# Substitutions in a nanobody against an Aspergillus kinase-domain protein

A phenylalanine on a target helix, surrounded by nanobody side chains, is the landmark of this site. The target is a fungal-type protein kinase domain-containing protein from Aspergillus, possibly just one domain of it. Every structure and outcome here is computed, and none is measured.

Target sequence: MAPAAPRNIQTGVCSRPSDYIFITLVDTLLVSALRQAFEGEPGFGFRVIQRPGAKEPQAVSVIKDGKCFQHILLGTLDNSDTARVLLEPRLKEMRQVAPPEWDMVLGCAYQDGKIMVWKYVRNAIGDIRVEPMEIRGVRIYNLRDSFEKGLFLGICVLIKGHIARQQSLG

Starting nanobody: QVQLQESGGGLVQAGGSLRLSCAASAAGLYVYLMGWYRQAPGKERAAAAAASSDGFVLAADSVKGRFTISRDNAKNTVYLQMNSLKPEDTAVYYCAALVLGDDPNLYWGQGTQVTVSS

This is the structural model for those sequences.
């Protein structure tokens, strides 16, 4: 008889439009901002990552044509390097599978209406950097504040432009 | 080079109106969010109202219903119509613009004084 699997197996990646039900279980402030930024855009979608049996999802990915360019950890925000350290292996994986022409992918940490954003960029000599998306000293965007929500939406528009610009050169 | 050019401040009686305007020169960069912060004496700078190029509009609760923001995307110009002004609206009003190049950058103008006398 095989031994029982560990309780914390990370398995539940949801990649289909029916996963919308899981997004409605995620914080409505985050869902509202993501839908405003990405819903209805051709080829854009969401993937909810939820372990089997969990009551809540662990992450949301924003995708273009099946490939993730923005990954959002849920429930793990802080102002330290902790969220960045948790995101780095995921960001590296995203870059490895992303089209080579994508200049940037994003990692985020979200909790209680607040989101922090890091960018993973490749410079002209191939060095890779993980840097916070800081706007005039603001590193954490409070989606309950309409202006800070506007800043976060601006970041989403920025990454959309980077992703779409590469495809328009074809 | 991003430059913001503000106009329209001044002195007005309580209950009166003012209209602020701000034009952004952004030389081929995408100006996503334009709006107004304000800073009253002894207080921190706070957002008053803003409009995005794709139709997102915001206003602080303290000015909702009294201030109306509008935007001309072709001119990268935002207008703030301020009605039913109160002494507590007295502040320096700073135009702000979120400009999207390789990175998002927030630019501020020099500020214009609005004074509401009782």
């Amino acid at each position: 008889m095989a031994p029982a699997a560990p309780r914390n197996i990370q398995t539940g990646v949801c990649s289909r439009p029916s996963d919308y039900i899981f997004i409605t279980l995620v914080d409505t402030l985050l869902v509202s901002a993501l839908r405003q930024a990405f819903e209805g855009e051709p080829g854009f979608g969401f993937r909810v990552i939820q372990r089997p049996g969990a009551k809540e999802p662990q992450a949301v990915s924003v995708i273009k044509d099946g490939k993730c360019f923005q990954h959002i950890l849920l429930g793990t925000l802080d102002n330290s390097d902790t969220a960045r350290v948790l995101l780095e292996p995921r960001l590296k994986e995203m870059r490895q599978v992303a089209p080579p022409e994508w200049d940037m992918v994003l990692g985020c940490a979200y909790q209680d209406g607040k989101i922090m954003v890091w960018k993973y960029v490749r410079n002209a000599i191939g060095d890779i950097r993980v840097e916070p998306m800081e706007i005039r000293g603001v590193r954490i965007y409070n989606l309950r504040d309409s202006f800070e929500k506007g800043l976060f939406l601006g970041i989403c528009v920025l990454i959309k432009g980077h992703i779409a610009r590469q495809q328009s050169l074809g | 080079q991003v430059q913001l050019q503000e106009s329209g401040g001044g002195l007005v009686q309580a209950g009166g109106s003012l209209r602020l305007s701000c034009a952004a020169s952004a030389a081929g960069l995408y100006v996503y969010l334009m709006g107004w912060y304000r800073q009253a004496p002894g207080k921190e700078r706070a957002a008053a109202a803003a409009a995005s190029s794709d139709g997102f509009v915001l206003a602080a609760d303290s000015v909702k219903g009294r201030f109306t923001i509008s935007r001309d995307n072709a001119k990268n110009t935002v207008y703030l119509q301020m009605n039913s002004l109160k002494p507590e609206d007295t502040a320096v009003y700073y135009c702000a613009a979120l400009v999207l190049g390789d990175d998002p950058n927030l630019y501020w103008g020099q500020g214009t004084q609005v004074t509401v006398s009782s």

Numbering runs sequentially along each chain, without an antibody scheme. Each round alters the template, the best nanobody so far. Residues belong to the binder unless labelled as the target's, and CDR1 to CDR3 are its binding loops.

## Round 1: L to I at position 100, D to P at 102

In CDR3, L100 rests against target G154, V157 and L158, while D102 grazes target M104, L158 and H162. The predicted effect is negative. I100 loses target V157 and P102 only brushes target L158, although framework W108 gains target R136. Isoleucine's earlier branching or proline's rigidity may be responsible.

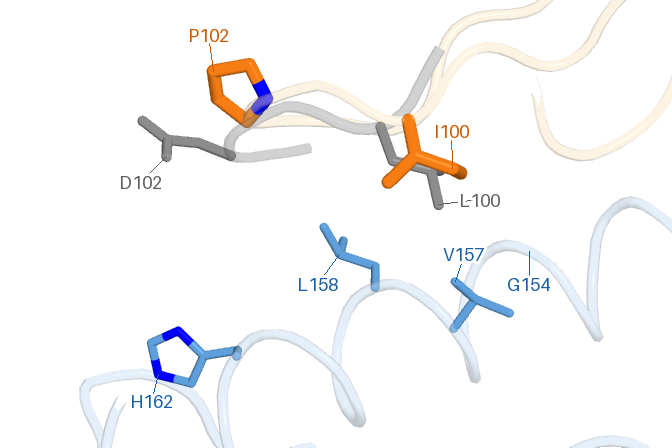
Substitutions at 100 and 102 (old gray, new orange) beside target G154, V157, L158 and H162 (blue). These views use one predicted model apiece and draw its polar contacts as dashes; the text goes by what most predictions agree on, which may be fewer bonds.

## Round 2: L to S at position 33, L to I at 100

L33 in CDR1 contacts target F147 and G150, and L100 lies further along that helix. The pair is predicted to destabilize the complex greatly. No reliable pose emerges, so new contacts are unknown, but small, polar serine may leave target F147 less covered.

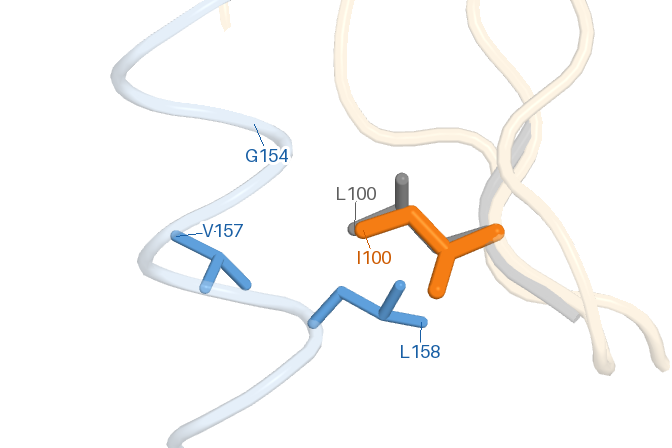
L to I at position 100, overlaid on the earlier pose near target G154, V157 and L158.

## Round 3: Y to Q at position 32, D to W at 103

Y32 in CDR1 covers target L153, G154 and V157, and D103 in CDR3 forms a salt bridge with target K119. The variant is a far poorer predicted binder and cannot be placed confidently. Losing the tyrosine ring or the charge pairing could explain this.

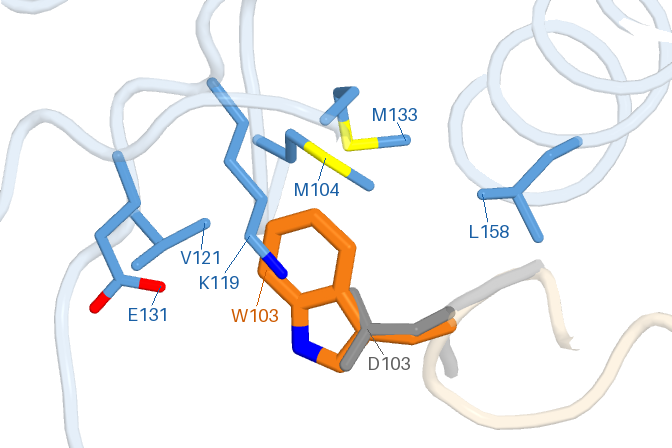
D to W at position 103, overlaid on the earlier pose near target K119 and E131.

## Round 4: L to V at position 58, L to F at 106

L58 in CDR2 meets target S146, and L106 in CDR3 meets target R136 and F147. The predicted effect is strongly negative, and the pose is uncertain. A rigid ring at 106 might crowd its neighbours.

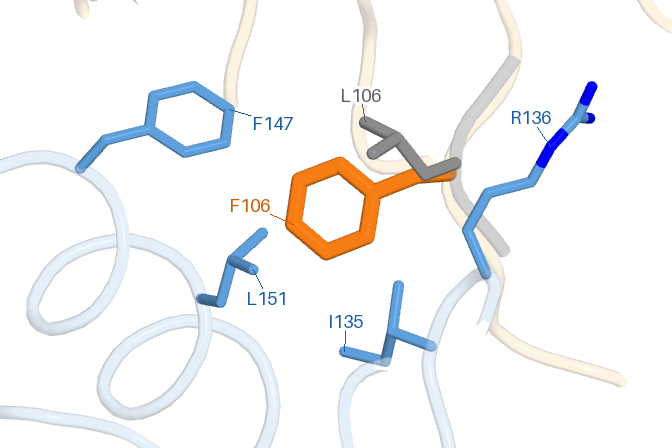
L to F at position 106, overlaid on the earlier pose near target R136 and F147.

## Round 5: L to S at position 100, D to F at 102

L100 covers target G154, V157 and L158, with D102 at the interface's edge. Predicted binding is much poorer, without a dependable pose. Serine probably covers this nonpolar patch badly, though the added phenylalanine may also matter.

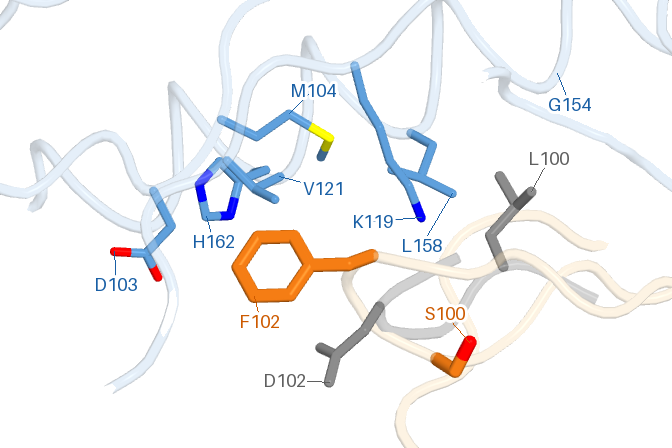
Substitutions at 100 and 102 beside target M104, G154, L158 and H162.

## Round 6: L to F at position 98, P to F at 104

In CDR3, L98 touches target I135 and L151, and P104 touches target M133, I135 and L158. These substitutions are predicted to destabilize the complex severely, leaving its geometry unresolved. Two aromatic rings may be too bulky even for a hydrophobic surface.

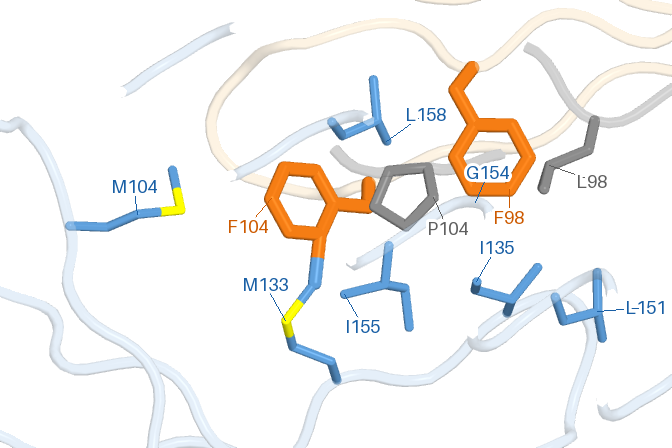
Phenylalanine substitutions at 98 and 104 beside target M133, I135, L151 and L158.

## Round 7: A to L at position 50, L to P at 98

A50 in CDR2 sits against target F147, and L98 against target I135 and L151. The result is a much poorer predicted binder with no trustworthy placement. Leucine could crowd the target's ring, or proline could distort the base of CDR3.

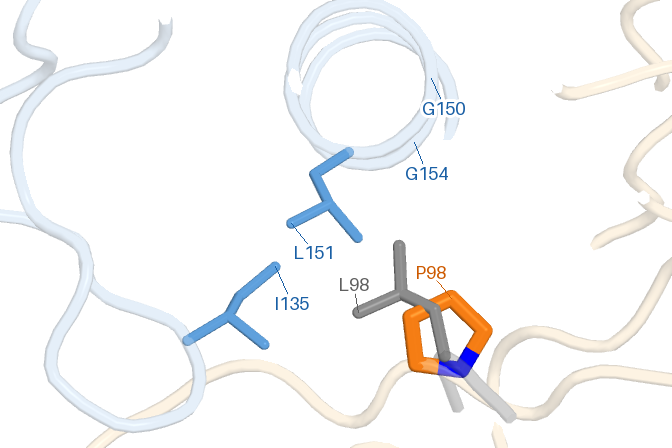
L to P at position 98 beside target I135 and L151.

## Round 8: Y to S at position 32, L to V at 33

Together, Y32 and L33 line the target helix from F147 to V157. The predicted effect is sharply negative. New contacts cannot be assigned, but the shorter side chains may fail to reach the helix.

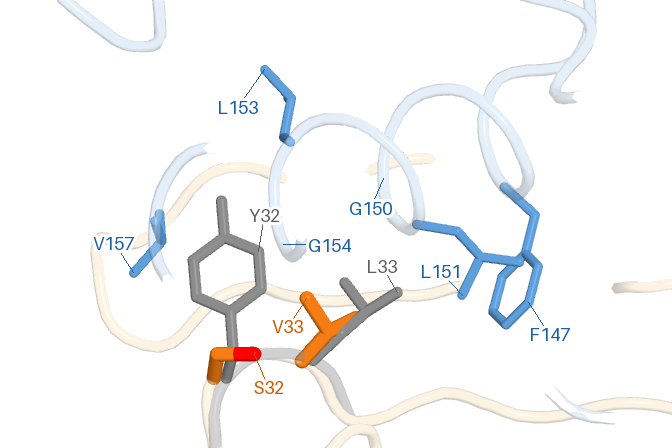
Substitutions at 32 and 33, overlaid on the earlier pose near target F147, L153 and V157.

## Round 9: Y to K at position 32, L to Y at 58

Y32 lies over target L153, G154 and V157, while L58 touches target S146. Predicted binding is far poorer, and the pose is unsettled. Lysine's charge seems ill suited to that nonpolar stretch, although its effect is not isolated.

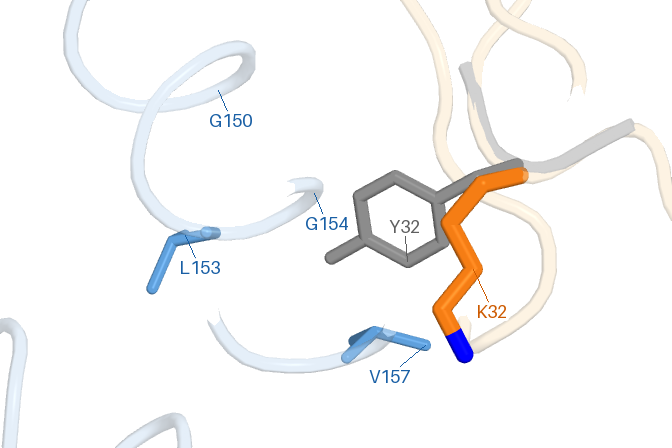
Y to K at position 32, overlaid on the earlier pose near target L153, G154 and V157.

## Round 10: Y to S at position 32, F to H at 56

F56 in CDR2 contacts target Q36, K149, G150 and L153, and Y32 covers the patch around target G154. The pair is predicted to destabilize the complex greatly, with no credible pose. Glycines leave flat spots on a helix, which smaller, more polar replacements may cover less well.

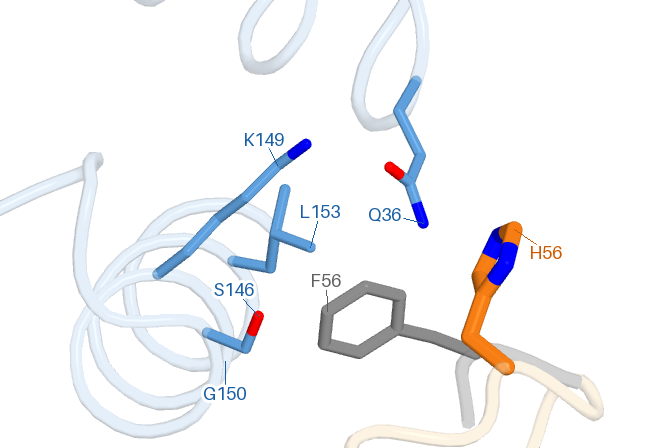
F to H at position 56, overlaid on the earlier pose near target Q36, K149 and G150.

## Round 11: F to Q at position 56, L to Y at 58

F56 spans target Q36, K149, G150 and L153, next to L58 on target S146. The predicted effect is strongly negative. Q56 hydrogen-bonds to target Q36, while Y58 covers target S146, K149, G150 and L153. The same residues remain engaged, so contacts alone do not explain the loss.

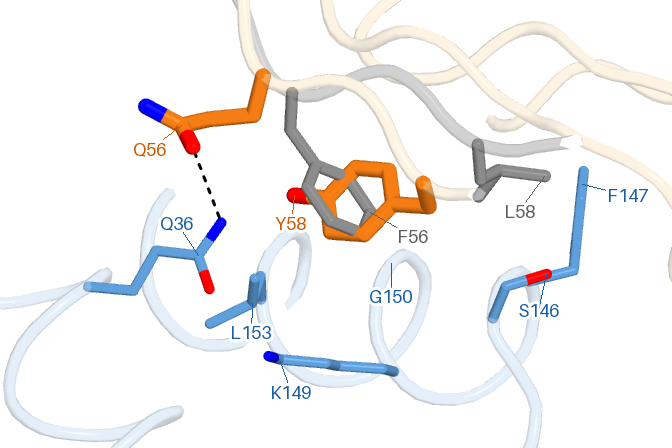
Substitutions at 56 and 58 beside target Q36, S146, K149 and L153.

## Round 12: Y to H at position 30, F to Y at 56

Y30 in CDR1 skims target V157, and F56 rests on target Q36, K149, G150 and L153. This variant is a better predicted binder and becomes the template. H30 still skims target V157, and Y56 only brushes target Q36, leaving the gain unexplained by contacts.

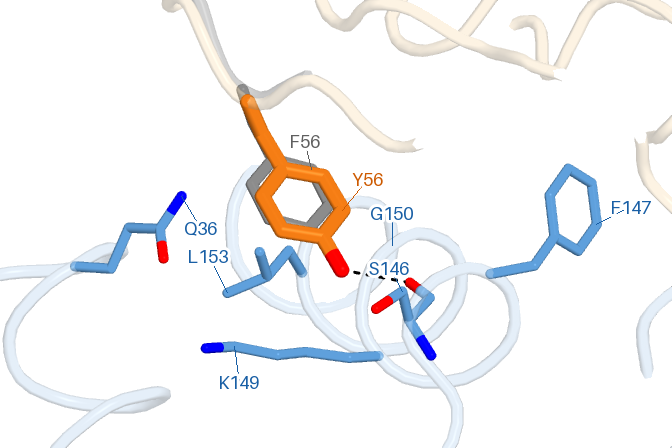
F to Y at position 56 beside target Q36, S146, K149 and G150.

## Round 13: Y to S at position 56, L to G at 98

Y56 lightly touches target Q36, while L98 lies against target I135 and L151. Predicted binding is far poorer than the new template's, with no reliable pose. Removing these large side chains plausibly leaves gaps.

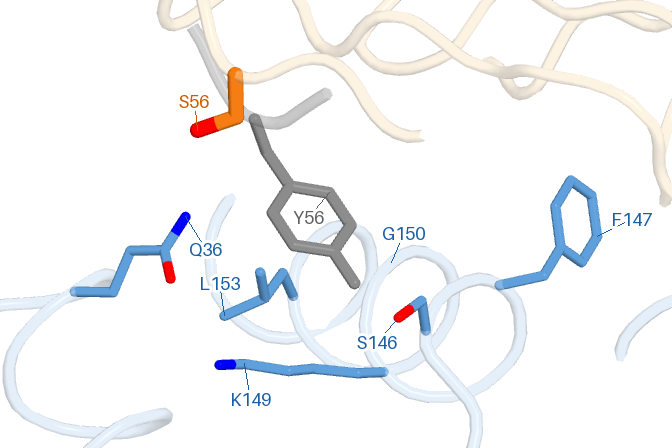
Y to S at position 56, overlaid on the earlier pose near target Q36, S146 and K149.

## Round 14: L to F at position 100, G to Q at 101

L100 contacts target G154, V157 and L158, and G101 grazes target L158 and H162. The predicted effect is heavily negative, and the placement is unclear. The loop may lack room for larger residues or need glycine's flexibility.

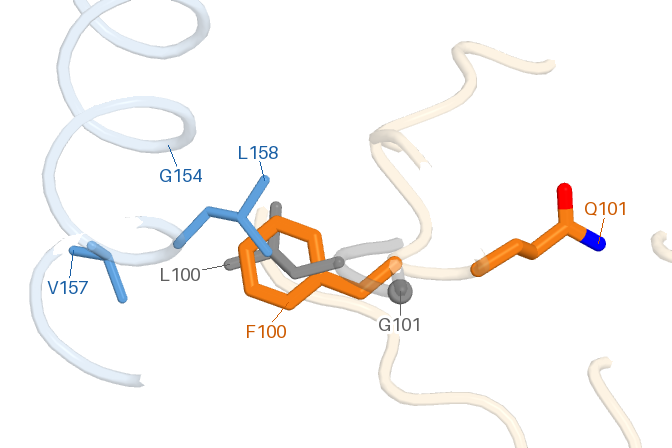
Substitutions at 100 and 101 beside target G154, V157 and L158.

## Round 15: Y to R at position 32, D to S at 103

Y32 covers the patch around target G154, and D103 pairs with target K119. The changes are predicted to destabilize the complex severely. No convincing pose results, perhaps because a charge lands on nonpolar surface while a salt bridge disappears.

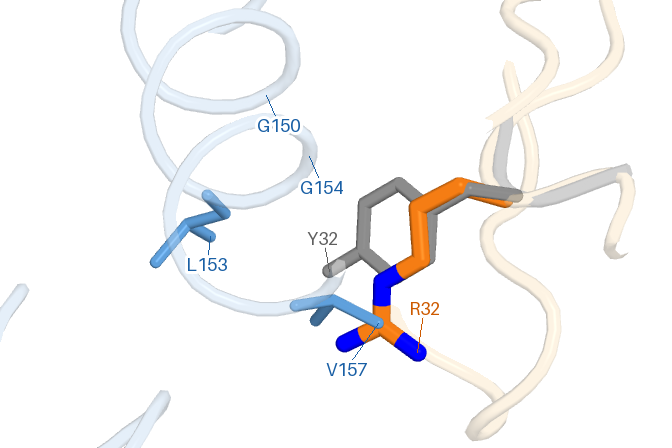
Y to R at position 32, overlaid on the earlier pose near target L153, G154 and V157.

## Round 16: Y to N at position 32, L to I at 58

Y32 meets target L153, G154 and V157, and L58 meets target S146. This is a much poorer predicted binder of uncertain pose. Short, polar asparagine probably cannot replace the ring's broad face.

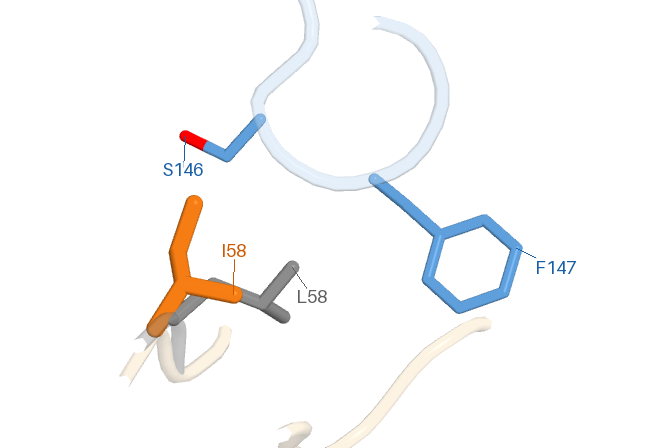
L to I at position 58, overlaid on the earlier pose near target S146 and F147.

## Round 17: Y to L at position 32, L to R at 106

Y32 sits over target G154 and its neighbours, while L106 touches target R136 and makes a backbone hydrogen bond to it. The predicted effect is strongly negative, with contacts unresolved. Arginine may repel target R136, or hydrophobicity alone may be insufficient at 32.

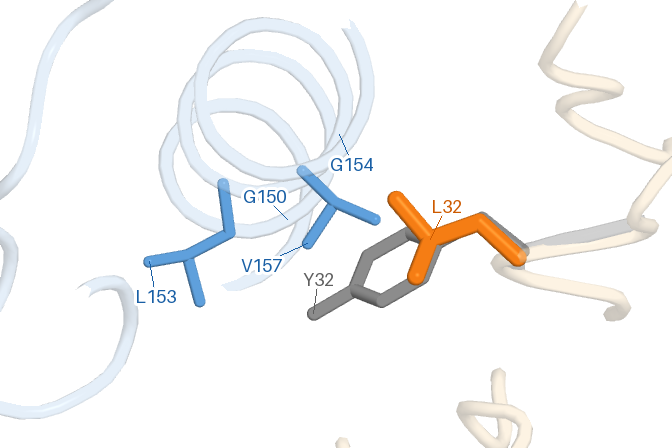
Y to L at position 32, overlaid on the earlier pose near target L153, G154 and V157.

## Round 18: L to G at position 58, P to A at 104

L58 contacts target S146, and P104 contacts target M133, I135 and L158. The pair is predicted to stabilize the complex and is kept. G58 scarcely reaches target S146, and A104 retains only target I135. However, D102 gains a backbone hydrogen bond to target H162 and a salt bridge with target R165. Less bulk or rigidity may let CDR3 settle differently.

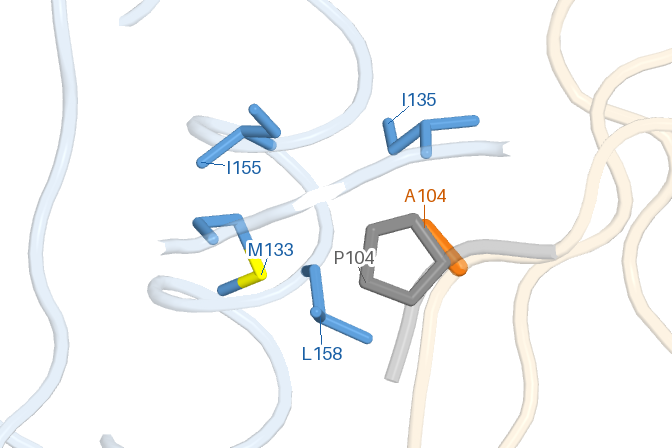
P to A at position 104 beside target M133, I135, I155 and L158.

## The design with H30, Y56, G58 and A104

The best design combines rounds 12 and 18. It is a far better predicted binder than the start, with a confidently modelled interface.

Final sequence: QVQLQESGGGLVQAGGSLRLSCAASAAGLHVYLMGWYRQAPGKERAAAAAASSDGYVGAADSVKGRFTISRDNAKNTVYLQMNSLKPEDTAVYYCAALVLGDDANLYWGQGTQVTVSS

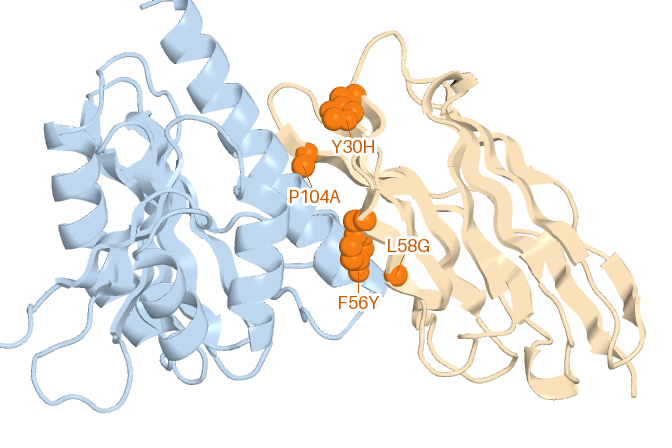
The final complex, with target pale blue, binder pale orange and substituted side chains as orange spheres.

## What this target wants

The predictions favor nonpolar cover around target F147, supplied by L33, Y37, L106 and the small A50 and A96. They also favor aromatic rings over the helix glycines: Y32 on target G154 and Y56 on target G150. In the final model, Y56 also hydrogen-bonds to the backbone of target S146.

In CDR3, they favor leucines at 98 and 100 on hydrophobic surface, and aspartates at 102 and 103 facing target R165 and K119. Small residues at 58 and 104 are favored as a pair.

The predictions argue against replacing Y32, shortening L33, removing the six-membered ring at 56, or reshaping L98, L100 or L106. Because substitutions always come in pairs here, each single-position preference remains an inference.